# Nanobody variants against an MmcQ/YjbR family protein

The target is an MmcQ/YjbR family DNA-binding protein, possibly a single domain of it. The site considered here is a patch of β-strands and neighbouring loops, with a mix of aromatic, proline and charged residues.

Target sequence: MFRDDDPHLAIVRRHALALPDAQEKVSHGRPAFYTTKVFAYFGGSVRLGPGDFEQHDAAVMVLPDAADEPALRQDPRFWSPAYLGPSGWLGIDLVDLDETELGELLDASYRRTASARLIRRLDASDA

Starting nanobody (VHH): EVQLVESGGGLVQPGGSLRLSCAASGFTITDYYTYWVRQAPGKGLEWVSEIFGNGITLKYPQSVRGRFTISRDNAKNTLYLQMNSLRPEDTAVYYCAKDSIPPGQPNPEGYKEVRGQGTLVTVSS

Structure prediction before any mutation:
Amino acid sequence: MFRDDDPHLAIVRRHALALPDAQEKVSHGRPAFYTTKVFAYFGGSVRLGPGDFEQHDAAVMVLPDAADEPALRQDPRFWSPAYLGPSGWLGIDLVDLDETELGELLDASYRRTASARLIRRLDASDA
Amino acid sequence: EVQLVESGGGLVQPGGSLRLSCAASGFTITDYYTYWVRQAPGKGLEWVSEIFGNGITLKYPQSVRGRFTISRDNAKNTLYLQMNSLRPEDTAVYYCAKDSIPPGQPNPEGYKEVRGQGTLVTVSS
Repeated sequence: MFRDDDPHLAIVRRHALALPDAQEKVSHGRPAFYTTKVFAYFGGSVRLGPGDFEQHDAAVMVLPDAADEPALRQDPRFWSPAYLGPSGWLGIDLVDLDETELGELLDASYRRTASARLIRRLDASDA
Repeated sequence: EVQLVESGGGLVQPGGSLRLSCAASGFTITDYYTYWVRQAPGKGLEWVSEIFGNGITLKYPQSVRGRFTISRDNAKNTLYLQMNSLRPEDTAVYYCAKDSIPPGQPNPEGYKEVRGQGTLVTVSS
């Protein structure tokens, strides 16, 4: 599902692992970035139907800011991940994705999933 | 024990309509992907409709889009397939099915289907 030397993965690692206490593991064959909970996956797929999946190997799946979710679902760059889409997750391909936007998506997902203590640490470093 | 029991199949003319029902037990139908698949004579399985959640995800392949509608009655734990504008190529055994892999985890490379015994739909003049 992924190559450890994928340059898109390197970009995601740089942004995701810069967040407080973020770590990486392999979850269901994909790199996952987490503290207590996973806040991002590298790669994903769209469920077109039962047994019918469209693979997006150079992508990120994130849990967006709740206030932004309706607008992001109207943005054609975002897709609904298999199994995670019904839980509010969105996927986006990394080709031509601005790194500032990637960092913002990862930050928002981190804030939806990390402990209050870690969010306070993040806020302090942003000041 | 998970069970899915289909009913409502039969003989119908081209252009006609049928409504299939699927009584589910052993699980709550709103917690999983549930869907209809069909097998035409001499063919493999083809999915024809899928529903999940409170109806926020409804999917249809091109072959049936605009003609078939999936729905459910959550209080009766029952899945339905409304088939309109039926064609001879819709002749098949129709199965109700569920994916036993729940949402909330990354895409596994497979899915775990549980399928009923099927109901025959014949579309013929």

All structures and effects on binding described here come from computer prediction, not from experiment. Residues are numbered sequentially along each chain, without an antibody numbering scheme. Every replacement is in the nanobody, and each mutant is compared with the baseline, the best design up to that point.

## The CDR side chains around target Arg47

What does D99E do in CDR3?

The mutant is predicted to bind more weakly. In the starting design, Asp99 forms a salt bridge with target Arg47 and both hydrogen-bonds to and rests against target Tyr83. Glutamate keeps the charge but adds a methylene, and no reliable pose emerges, suggesting that reach matters here as well as charge.

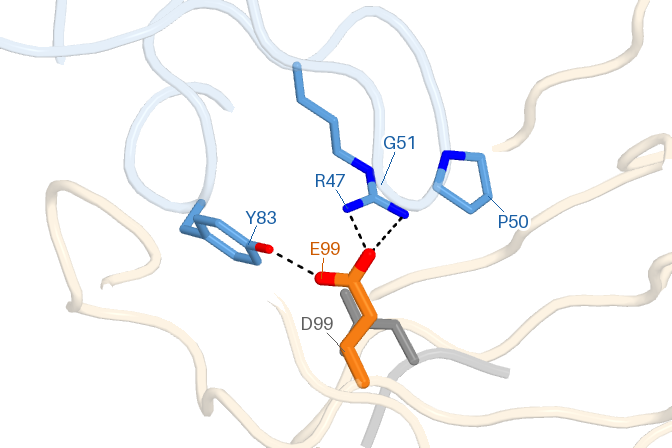
D99E, with the old side chain in gray, the new one in orange, and target Arg47, Pro50, Gly51 and Tyr83 in blue. In every panel, a dashed line is a polar contact in that particular model; only those that persist from model to model count as bonds in the text.

How does Y33E+E50Q, spanning CDR1 and CDR2, fare?

Predicted binding is weaker, and the placement becomes uncertain. Binder Tyr33 lies against target Arg47 and Tyr83 and hydrogen-bonds to the latter's backbone, while binder Glu50 makes a salt bridge with that arginine. Losing the ring, the charge pair or both could be responsible.

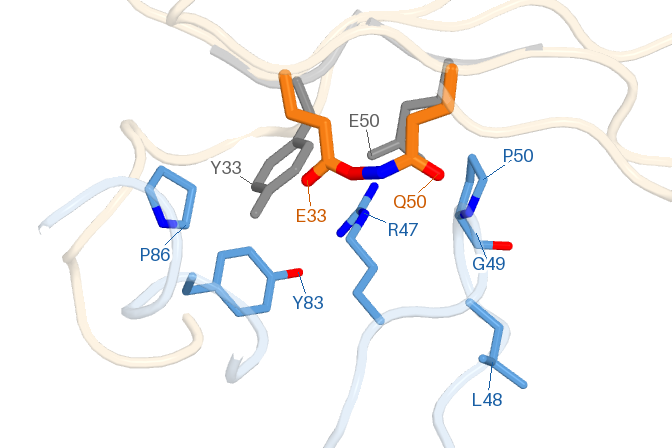
Y33E+E50Q laid onto the baseline pose, near target Arg47, Pro50 and Tyr83.

And Y33L alone?

It too is predicted to bind more weakly, with no dependable pose. Leucine is hydrophobic but lacks tyrosine's flat ring and hydroxyl, so a greasy side chain alone seems insufficient at this CDR1 position.

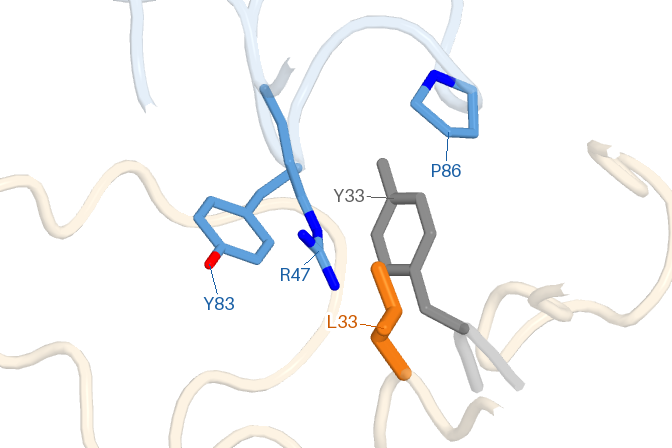
Y33L beside target Arg47, Tyr83 and Pro86.

## CDR3 and the target surface beneath it

What happens with P106L+G110E?

Predicted binding is about the same, and the starting design remains the baseline. Binder Pro106 sits against target His28 and Tyr41, and binder Gly110 only grazes target Tyr83. Neither new residue holds a lasting contact, and binder Asn107 loses its hydrogen bond to target Ser45. The contacts do not explain why these losses cost so little.

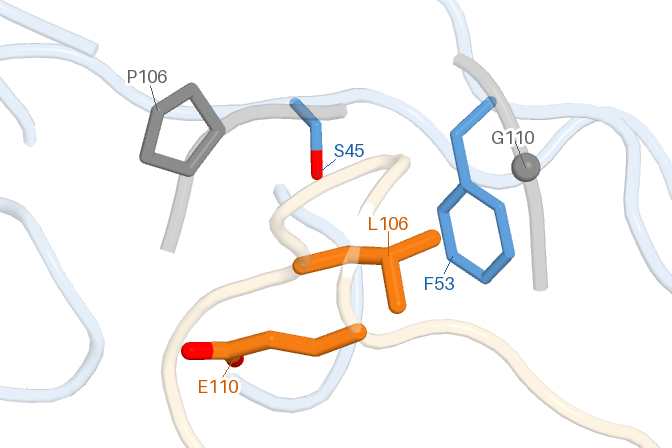
P106L+G110E near target Ser45 and Phe53, with the old binder laid onto the new pose.

What is the effect of P108H?

This mutant is predicted to bind more tightly and becomes the baseline. Where proline leaned on target Tyr83, histidine meets target Phe53 and hydrogen-bonds to Ser45, as suits a ring that is both aromatic and polar.

Its neighbours adjust too. Binder Asn107 trades its bond to target Ser45 for one to the backbone of target His28, and the backbone of binder Pro106 gains a bond to target Arg30. Part of the benefit may come from this reseating of the loop.

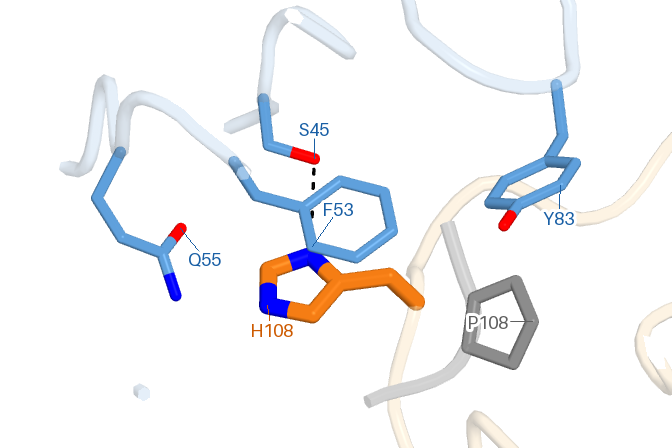
P108H among target Ser45, Phe53, Gln55 and Tyr83.

With His108 in place, what does I101V+N107S do?

Much tighter binding is predicted, and both replacements are carried forward. Val101 touches target Tyr83 as isoleucine did, and Ser107 keeps asparagine's bond to the target His28 backbone. Binder Pro106 and Glu109 gain packing against target Ser27 and His28 respectively, although binder His108 gives up its bond to target Ser45. Smaller side chains may let the loop settle closer, but neither replacement can be credited alone.

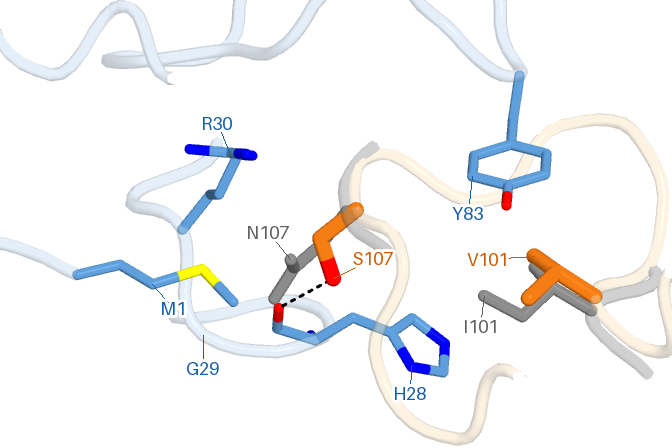
I101V+N107S with target His28, Arg30 and Tyr83.

## Where the three CDRs meet the site

How does E50Y+Y111F, in CDR2 and CDR3, compare?

It is predicted to bind far more weakly and cannot be placed with confidence. Tyrosine cannot reproduce binder Glu50's salt bridge to target Arg47. Phenylalanine removes the hydroxyl from binder Tyr111, a residue that hydrogen-bonds to the backbone of target Gly51. Either change may contribute.

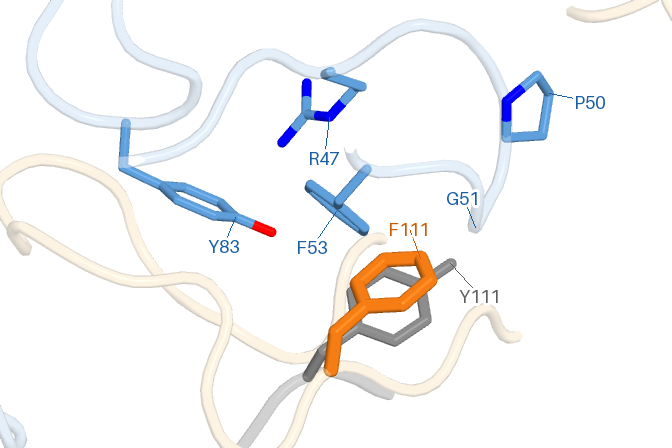
Y111F near target Pro50, Gly51 and Phe53.

What about K59R+D99F, in the same loops?

Modelled binding is again far weaker, with no trustworthy pose. Binder Lys59 bonds to the backbone of target Arg47, and arginine at least preserves its charge. Phe99 puts a bulky, uncharged ring where aspartate paired with that target arginine. This looks the likelier cause, though it is not isolated.

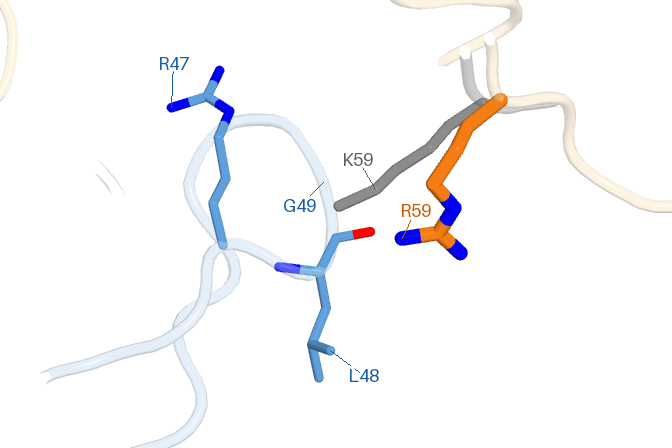
K59R laid onto the baseline pose, beside target Arg47, Leu48 and Gly49.

Does E50D+P106L change anything?

The mutant is expected to bind much more weakly, and its pose is unresolved. Aspartate in CDR2 may be too short to pair well with target Arg47. In CDR3, P106L was tolerated in an earlier pair, but binder Pro106 now also engages target Ser27 and Arg30, so it could matter more here.

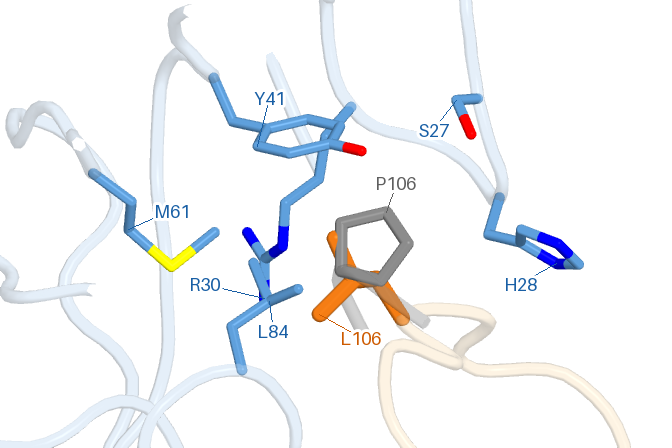
P106L laid onto the baseline pose, near target Ser27, His28, Arg30 and Tyr41.

What follows from Y33Q+D99F?

Predicted binding weakens sharply, and no convincing complex results. Binder Tyr33 and Asp99 both engage target Arg47 and Tyr83, from CDR1 and CDR3. Replacing them together probably strips aromatic packing and charge pairing from the same spot.

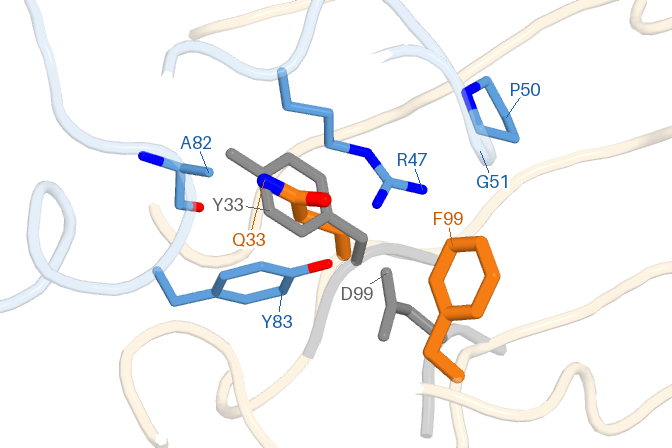
Y33Q+D99F laid onto the baseline pose, with target Arg47, Ala82 and Tyr83.

## CDR3 between target His28 and Tyr83

How does Q105S+S107G turn out?

It is predicted to bind far more weakly. Binder Gln105 rests on target His28 and binder Ser107 bonds to that residue's backbone, whereas the smaller replacements only brush the surface. Binder Pro106 also loses its backbone bond to target Arg30. The trimmed loop may be both less anchored and, with glycine, more flexible.

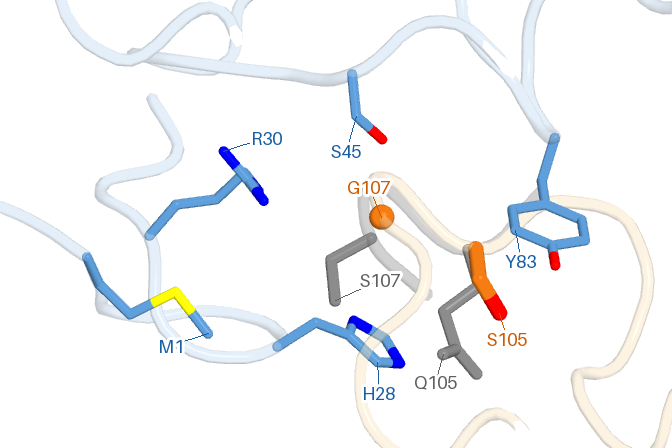
Q105S+S107G beside target His28, Arg30, Ser45 and Tyr83.

What does P103L+Y111N do?

The prediction is tighter binding, and this mutant becomes the baseline. Binder Pro103 hardly reached target Tyr83, but leucine lies against both that ring and target Pro86. Asn111 gives up tyrosine's contacts with target Gly51 and Phe53 and hydrogen-bonds to Tyr83 instead, while binder Glu109 gains a bond to the target Gly29 backbone. Enclosing the target tyrosine more fully plausibly helps, though each replacement's share is unknown.

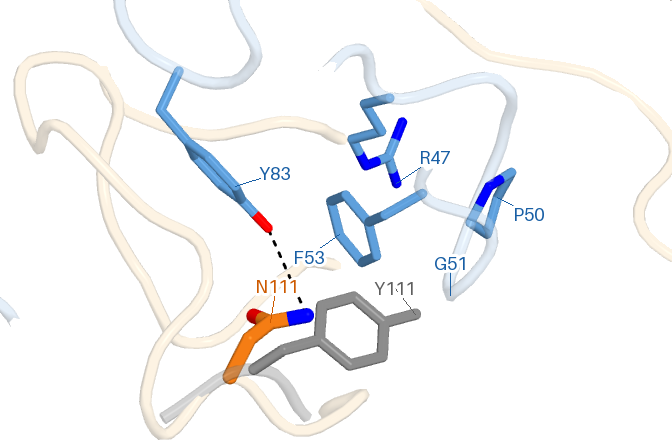
Y111N with target Gly51, Phe53 and Tyr83.

On this baseline, what is the effect of S107V?

Weaker binding is predicted. Serine bonds to the target His28 backbone and touches Arg30, while valine, which has no hydroxyl, meets target Tyr83 instead. Binder Gln105 also lets go of target His28. New backbone bonds from binder His108 to target Ser45 and Gln55 apparently do not compensate.

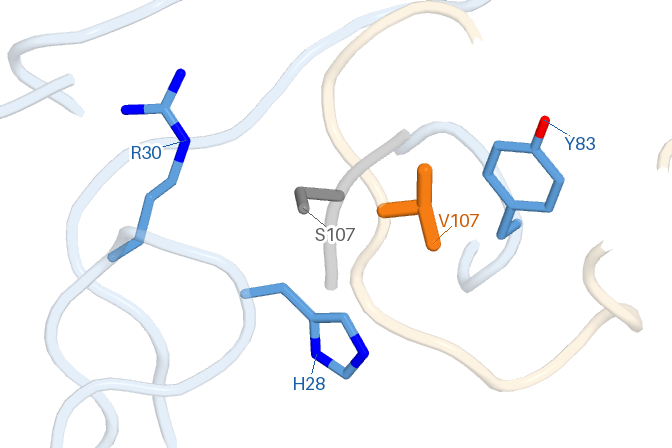
S107V near target His28, Arg30 and Tyr83.

And S107P+H108D?

This pair is also predicted to bind more weakly. Like valine, Pro107 leaves target His28 for Tyr83, and binder Gln105 again loses its hold. Asp108 lacks the ring that histidine laid against target Phe53 and Tyr83, and makes only a glancing contact. Both replacements could contribute.

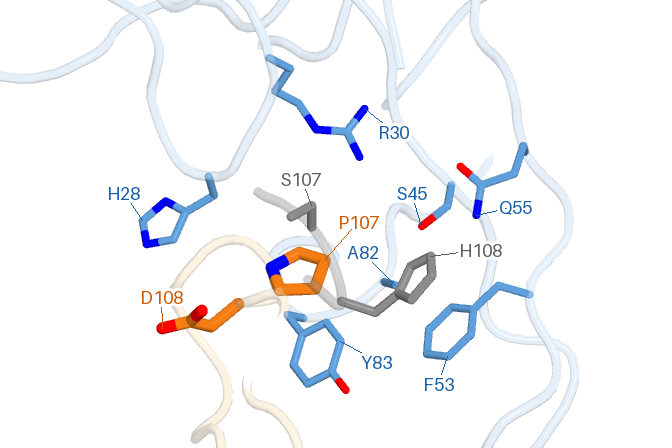
S107P+H108D among target His28, Arg30, Phe53 and Tyr83.

## The CDR2 flank and the CDR3 loop

What happens with F52W+K59V in CDR2?

The mutant is expected to bind more weakly. Tryptophan meets target Pro86 just as phenylalanine did, and binder residue 59, by now only skimming the target, stays marginal as valine. The contacts offer no clear reason for the decline.

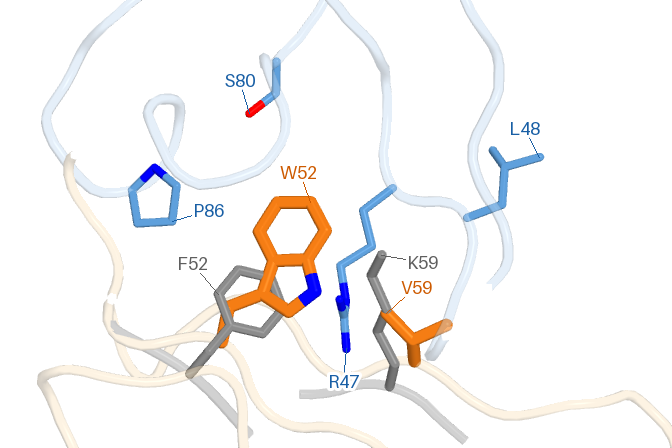
F52W+K59V beside target Arg47, Leu48 and Pro86.

How does K59F+Q105Y compare?

Predicted binding is essentially unchanged, so the baseline stays. Phe59 in CDR2 finds no stable partner. In CDR3, Tyr105 still lies against target His28 but lacks glutamine's hydrogen bond, which suggests that packing may be enough there.

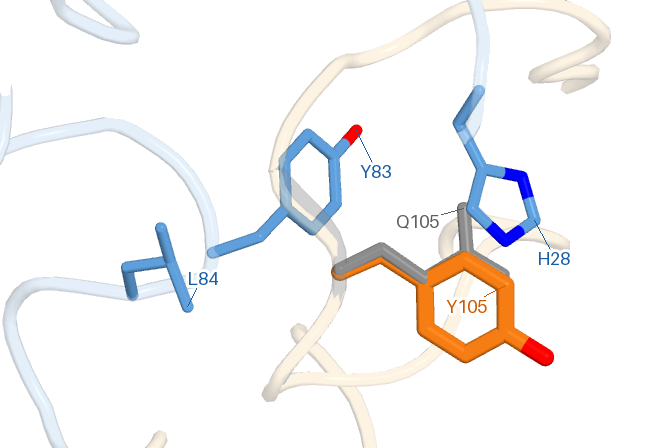
Q105Y with target His28, Tyr83 and Leu84.

What does P106F+H108P do in CDR3?

It is predicted to bind far more weakly. Phe106 keeps proline's contacts with target His28 and Tyr41 and reaches Met61 and Leu84, but its backbone bond moves from target Arg30 to His28. Pro108 undoes an earlier favorable replacement and leaves target Phe53 and Tyr83. Binder Asp99 and Leu103 also stop packing against that tyrosine, so the local gains may come at the expense of the whole loop's fit.

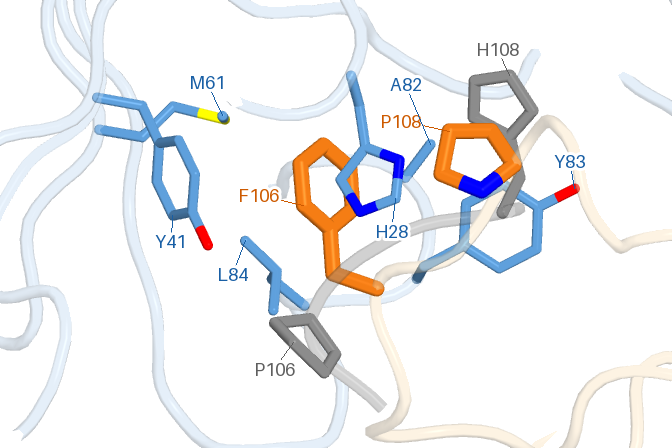
P106F+H108P near target His28, Tyr41, Met61 and Tyr83, with the old binder laid onto the new pose.

What about D99L+H108N?

Much weaker binding is predicted, with no reliable pose. Leucine resembles aspartate in shape but cannot form a salt bridge with target Arg47, and asparagine offers no ring to target Phe53 and Tyr83. Their effects cannot be separated.

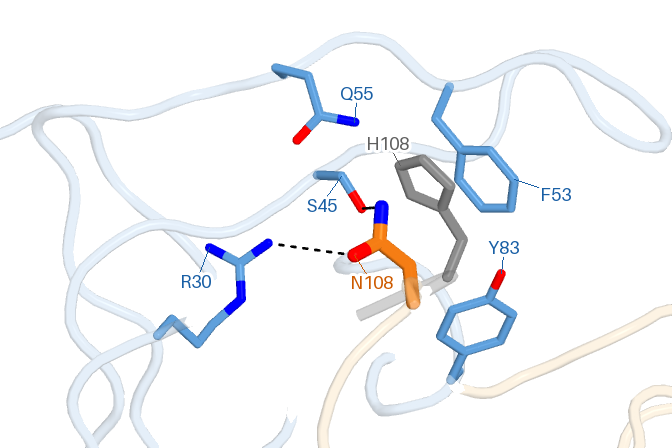
H108N beside target Ser45, Phe53 and Tyr83.

## The interface as a whole

The best design in the series carries I101V+P103L+N107S+P108H+Y111N. It has a confidently modelled interface and is predicted to bind far more tightly than the start.

Its sequence: EVQLVESGGGLVQPGGSLRLSCAASGFTITDYYTYWVRQAPGKGLEWVSEIFGNGITLKYPQSVRGRFTISRDNAKNTLYLQMNSLRPEDTAVYYCAKDSVPLGQPSHEGNKEVRGQGTLVTVSS

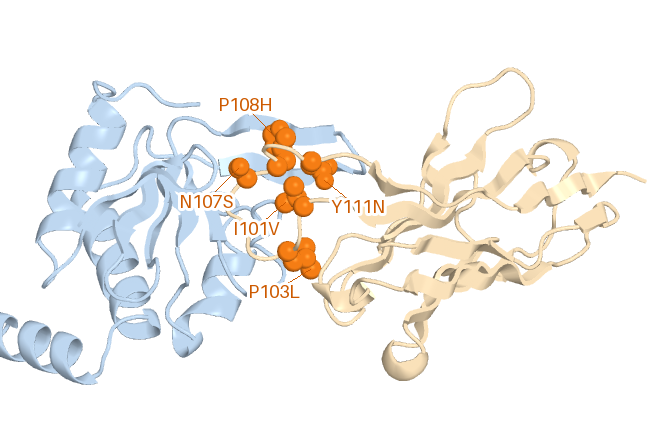
The whole final complex, with the target pale blue, the nanobody pale orange and side chains that differ from the start as orange spheres.

The predictions favor a binder that surrounds target Arg47 and Tyr83. Binder Asp99 and Glu50 pair with the arginine, and binder Tyr33 lies against both target residues. Every mutant altering one of these positions fares worse, even when the charge is kept. Single replacements support this for Asp99 and Tyr33, while the evidence for Glu50 comes only from pairs.

Around target Tyr83, the favored CDR3 offers hydrophobic Val101 and Leu103, a backbone hydrogen bond from Gly104, polar Asn111, and the ring of His108, which also meets target Phe53. Of the retained replacements, only P108H shows a benefit on its own. Near target His28 and Arg30, the predictions favor a small, hydrogen-bonding serine at binder position 107, next to Pro106 and a side chain at 105 large enough to pack.

Binder position 59 appears to contribute little in the final pose. The predictions argue against resizing or neutralizing the acids that face target Arg47, removing the ring at binder position 33, putting valine, proline or glycine at 107, and adding contacts that pull CDR3 off target His28 or Tyr83.